The target is 1,4-dihydroxy-2-naphthoyl-CoA hydrolase from Alphaproteobacteria.

Target sequence: MPPSNISNNAFTVSRDIRFSDSDPAGIVFYAEFFRMFNDLFEDWLTKCLGIDFAEQFTSKQRMFPLVHVDVDFKEPRRMGQKIDLSFLLTRLGRSSICYDIIGHDGDLEILRGSFVTCVASKKSMSTIELPADFRKLMNEYMARCGVFAQKAD

Starting minibinder: GPEPVYYSVFILDPKTGEREVIEAKSEAEMNRIIYAKLAEGFRVEIFISTADHVRWTNLNYPGLR

All structures and binding effects here are predicted by a model, so experiments could show something different.

## Mutant 1

Q: What do S8→T and F47→M, in the binder's first and third strands, do to the starting design?

A: Computed binding goes up sharply, making this the incumbent, the best design so far and the basis for further mutations. F47 rests against target F34, whereas M47 meets target Y30, and binder W56 stops packing against target H68. Position 8 has no steady target contact either way. Flexible methionine may fit this aromatic patch better, but neither mutation is tested alone.

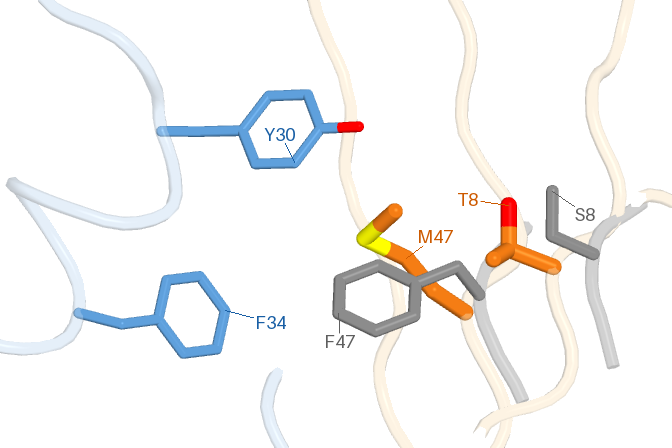
F47→M and S8→T are shown with target Y30 and F34, with old side chains gray, new ones orange and target residues blue. Each close-up shows one of several predicted models, with close polar atoms joined by dashes; the text counts only contacts that most of the models share.

## Mutant 2

Q: What follows from D52→V in a binder loop and W56→L in the fourth strand?

A: Computed binding goes down steeply, with no reliable pose. In the incumbent, D52 pairs its backbone with target F73, while W56 covers target L66, V67 and V69. Leucine may be too small for that surface, though V52 could contribute.

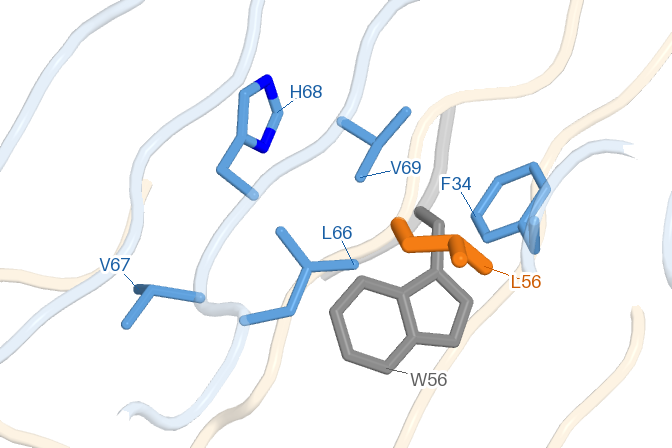
W56→L is overlaid on the incumbent's pose near target L66, V67 and V69.

## Mutant 3

Q: How does Y61→F, in the binder's tail loop, fare?

A: Computed binding goes down. Both rings lie against target P65 and C118, so the contacts do not explain why removing the hydroxyl matters.

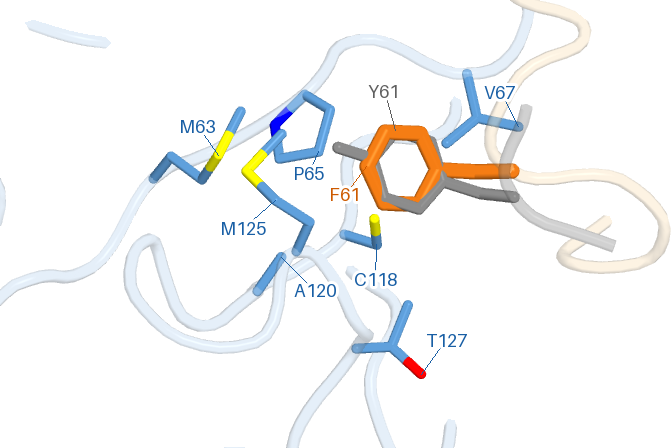
Y61→F appears beside target P65 and C118.

## Mutant 4

Q: What happens with H53→R and V54→P in the binder's fourth strand?

A: Computed binding goes far down, and the binder cannot be placed with confidence. H53 normally hydrogen-bonds to target D70, D72 and the V71 backbone. V54 sits among target Y30, F34 and F73 and pairs its backbone with V71. Proline lacks an amide hydrogen and plausibly disrupts that pairing, although arginine may also hurt.

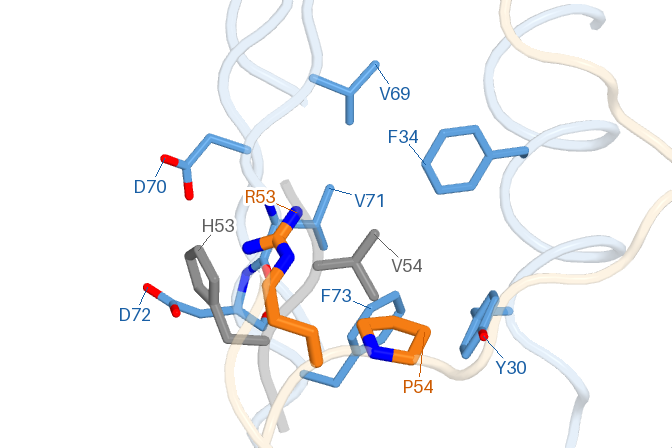
H53→R and V54→P are laid onto the incumbent's pose by target D70, V71, D72 and F73.

## Mutant 5

Q: What does Y61→M do in the binder's tail?

A: It sends computed binding down a long way. Y61 leans on target P65 and C118, while the mutant has no dependable pose. Since phenylalanine costs less, a flat ring against the target's proline probably matters.

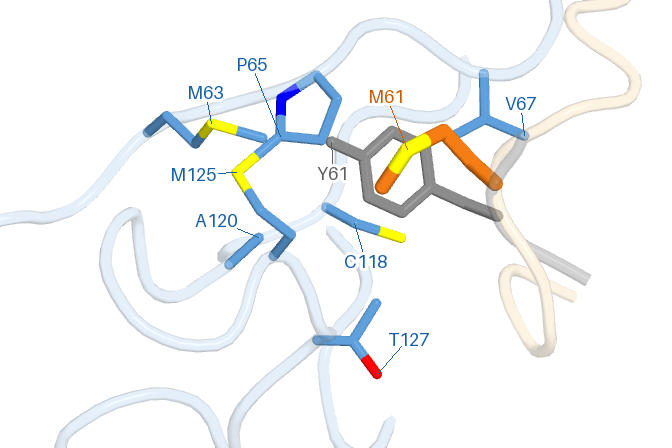
Y61→M is drawn with target P65, V67 and C118.

## Mutant 6

Q: Where do the neighboring strand mutations W56→A and T57→H leave the binder?

A: Computed binding is far down, without a trustworthy pose. Alanine removes the ring that covers target L66, V67 and V69, and histidine replaces a threonine that hydrogen-bonds to target H68. Lost hydrophobic burial is a likely cause, but the two effects cannot be separated.

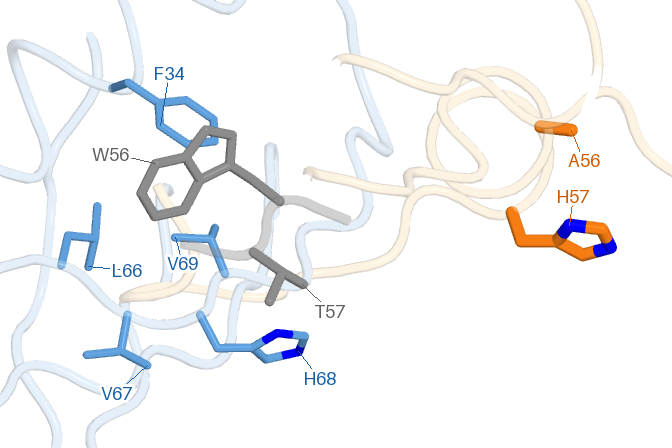
W56→A and T57→H are superimposed on the incumbent's pose by target L66 through V69.

## Mutant 7

Q: What if the binder combines W56→Y with Y61→F?

A: Computed binding is about level, and the incumbent stays. Y56 keeps the backbone bonds to target H68 and V69 and packs with L66 and V69, trading V67 for F34. F61 adds target A120 to P65 and C118. Binder M47 also gains target F34, and binder T50 a backbone hydrogen bond with target Y30. Because Y61→F alone is unfavorable, tyrosine at 56 appears to compensate.

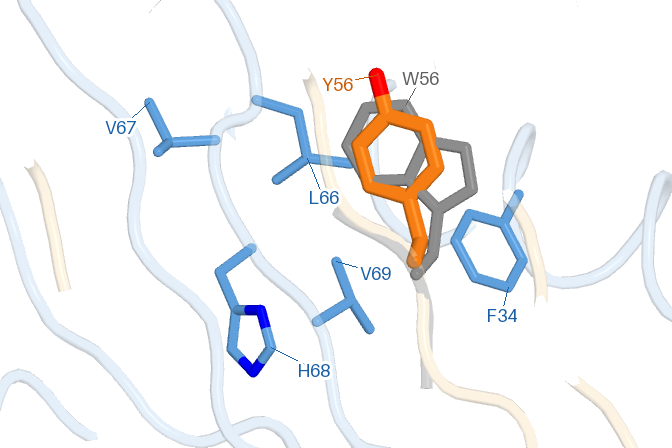
W56→Y is shown among target F34, L66, V67 and V69.

## Mutant 8

Q: How does the binder respond to V54→Y and W56→M in its fourth strand?

A: Computed binding goes down heavily, and no convincing pose emerges. Tyrosine may crowd the space V54 fills among target Y30, F34 and F73, while methionine lacks the broad face W56 offers target L66, V67 and V69. Either could be responsible.

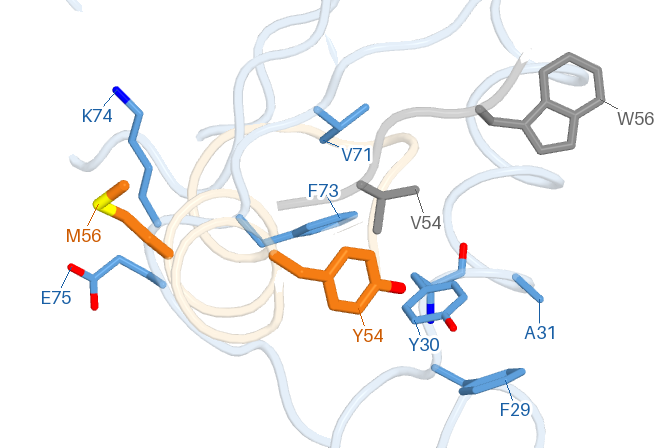
V54→Y and W56→M are mapped onto the incumbent's pose, with target Y30, V71 and F73.

## Mutant 9

Q: What comes of L64→V near the binder's end?

A: Computed binding goes up, and this mutant becomes the incumbent. Valine keeps leucine's contacts with target V67 and C118 but lets go of T127. Elsewhere, binder T50 and A51 gain backbone hydrogen bonds with target Y30. The shorter hydrophobic side chain may let the whole binder settle more favorably.

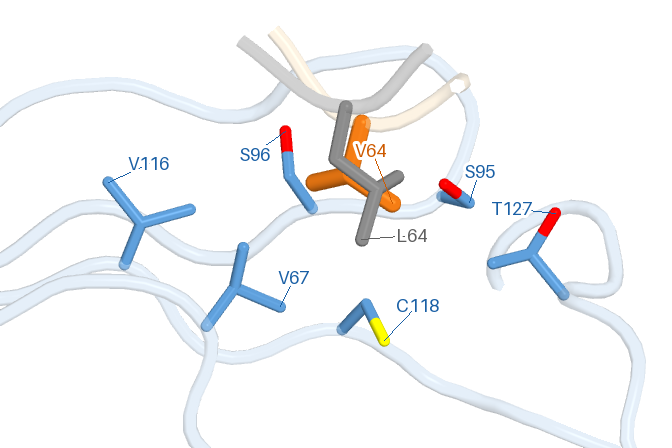
L64→V is seen with target V67, C118 and T127.

## Mutant 10

Q: What is the effect of Y61→W and V64→E, both in the binder's tail?

A: Computed binding goes down. W61 keeps target P65 but leaves C118 for A120, M125, S126 and T127. E64 gives up target V67 and C118 and only grazes V116. A charge probably suits that nonpolar patch poorly, though the larger ring may share the blame.

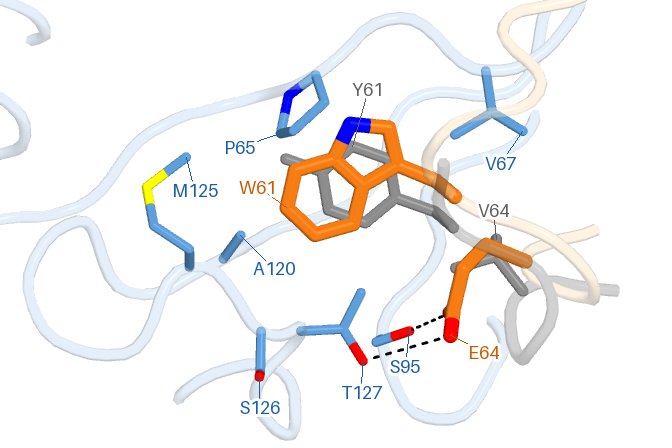
Y61→W and V64→E appear with target P65, V67, M125 and T127.

## Mutant 11

Q: How does D52→H, just before the binder's fourth strand, compare?

A: Computed binding holds about steady, so D52 stays. Both residues hydrogen-bond to target F73 backbone to backbone, an interaction that needs no particular side chain.

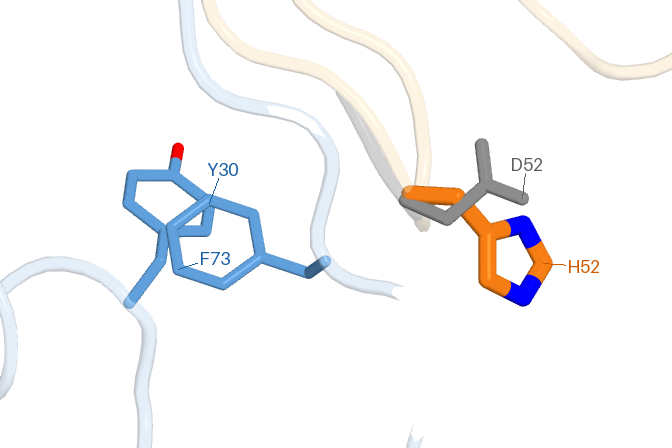
D52→H is drawn near target Y30 and F73.

## Mutant 12

Q: What do H53→R and T57→Y do along the binder's fourth strand?

A: They take computed binding far down and leave the pose uncertain. In the incumbent, H53 hydrogen-bonds to target D70 and touches D72, while T57 bonds to target H68. Both mutants carrying R53 fare badly despite the nearby acids, but each includes another mutation, so arginine is only a suspect.

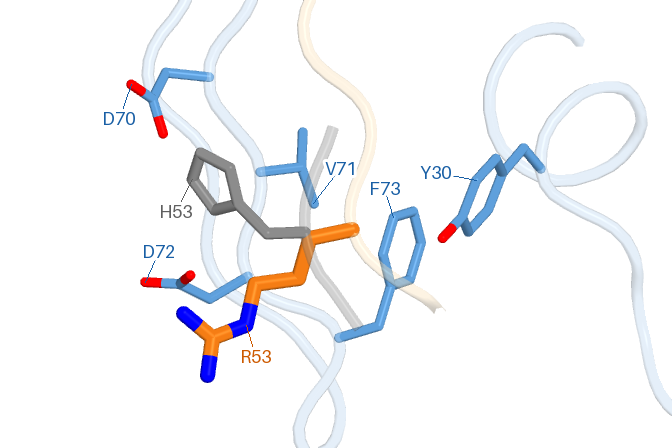
H53→R is overlaid on the incumbent's pose beside target D70 and D72.

## Mutant 13

Q: What about N58→H, further along the same binder strand?

A: Computed binding drops sharply, with no credible pose. N58 pairs its backbone with target V67, packs against it and hydrogen-bonds to the backbone of target L66. A bulkier ring probably cannot reproduce the small amide's fit.

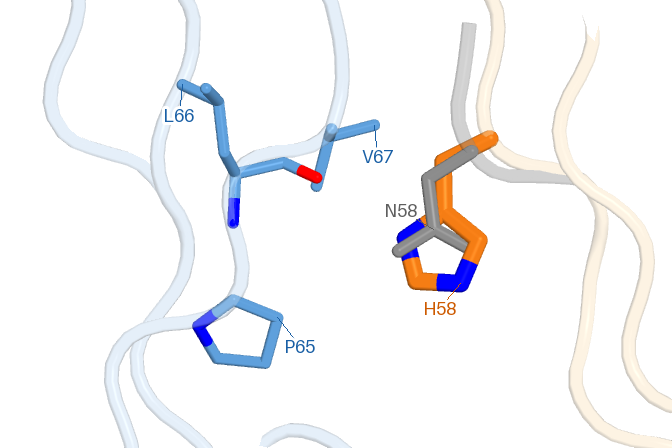
N58→H is laid onto the incumbent's pose next to target P65, L66 and V67.

## Mutant 14

Q: What results from R55→E in the binder's fourth strand and R65→K at its tip?

A: Computed binding is essentially unchanged, and neither is kept. E55 still touches target H68, but a salt bridge to target D70 gives way to adjacent negative charges. Binder position 65 moves its backbone hydrogen bond from target R91 to S96. The salt bridge seems dispensable, unless K65 offsets its loss.

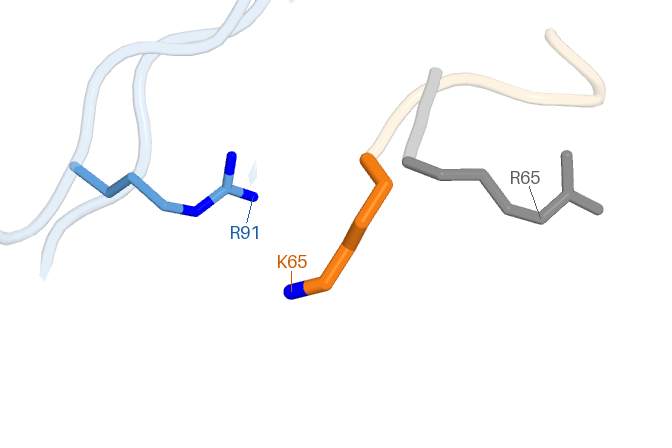
R65→K is shown with target R91.

## Mutant 15

Q: How do D52→M in the binder's loop and T57→E in the following strand fare?

A: Computed binding stays about the same, as does the choice of incumbent. M52 keeps the backbone bond to target F73, and E57 retains a hydrogen bond to target H68 while also packing against it. Binder R55 loses target H68 and D70, and binder W56 loses its backbone bond to H68, so gains and losses may cancel.

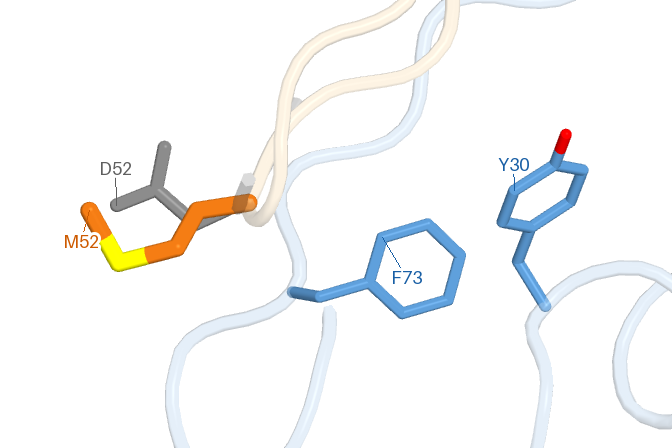
D52→M appears near target Y30 and F73.

## Mutant 16

Q: What happens when I34→G, in the binder's helix, accompanies D52→H?

A: Computed binding goes up, and both pass into the new incumbent. H52 keeps the backbone bond to target F73, and binder W56 regains packing against target H68. D52→H alone is neutral, which points to G34 or the combination. Neither I34 nor G34 steadily touches the target, so direct contacts leave its role unexplained.

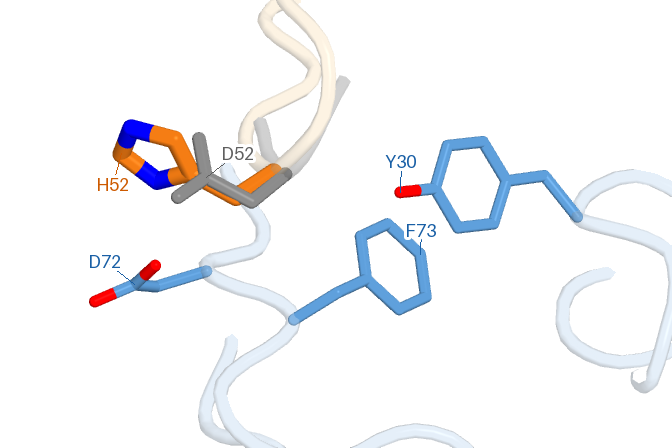
D52→H is seen with target Y30, D72 and F73.

## Mutant 17

Q: Where do H53→F and R55→K, in the binder's fourth strand, lead?

A: Computed binding goes down. F53 merely rests against target D70, losing histidine's hydrogen bonds to D70 and the V71 backbone, along with its D72 contact. K55 touches target H68 as arginine does. The missing polar bonds are the likelier cause, though neither mutation is isolated.

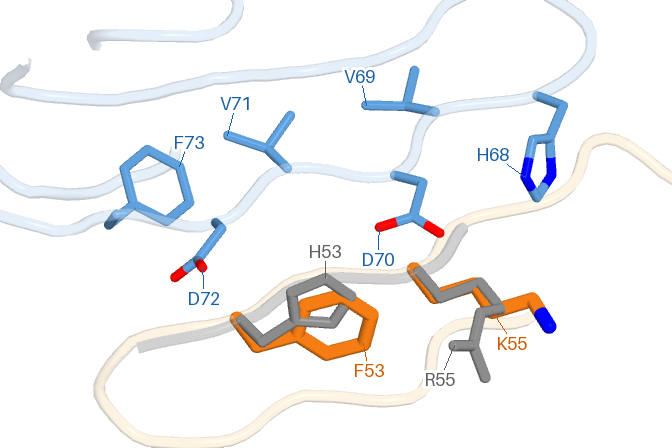
H53→F and R55→K are drawn with target H68, D70, V71 and D72.

## Mutant 18

Q: What do V54→R and R55→H do in the same binder strand?

A: They bring computed binding down. R54 preserves valine's contacts with target Y30, F34 and F73 and the backbone pairing with V71. H55 exchanges packing against target H68 for a hydrogen bond to D70. Partly burying a charge among aromatic rings may be costly, but H55 could also matter.

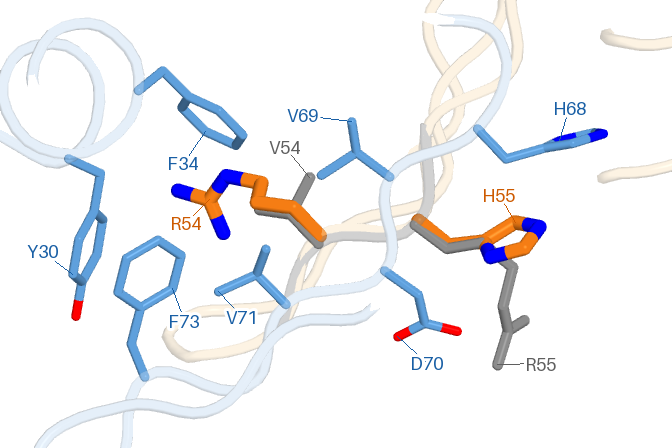
V54→R and R55→H are shown with target Y30, F34, H68, D70 and F73.

## What the predictions favor

Mutant 16 ranks best overall. It carries S8→T, I34→G, F47→M, D52→H and L64→V, and its computed binding is far above the starting design's, with a confidently predicted interface.

Final sequence: GPEPVYYTVFILDPKTGEREVIEAKSEAEMNRIGYAKLAEGFRVEIMISTAHHVRWTNLNYPGVR

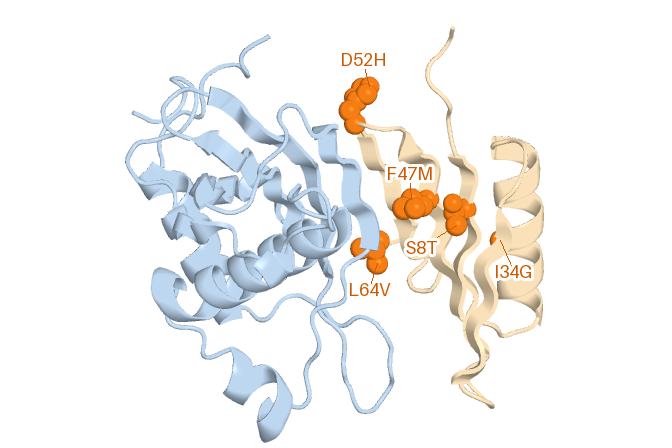
The final complex shows the target in pale blue and the binder in pale orange, with side chains that differ from the start as orange spheres.

The predictions favor a binder whose residues 52 to 58 pair backbone to backbone with target F73, V71, V69 and V67. Along that stretch they prefer histidine at 53 to bond with target D70, compact valine at 54 among target Y30, F34 and F73, tryptophan or perhaps tyrosine at 56 over target L66 and V69, and asparagine at 58. In the binder's tail, they favor tyrosine at 61 against target P65 and C118, and a small hydrophobic residue at 64 against target V67 and C118.

Binder positions 52, 55 and 65 look more permissive, and 57 accepts threonine or glutamate, both bonding to target H68. The clearest things to avoid are histidine at 58 and loss of the ring at 61. Paired mutations also caution against a nonaromatic residue at 56, proline or large side chains at 54, replacing H53, rings at 57 and a negative charge at 64.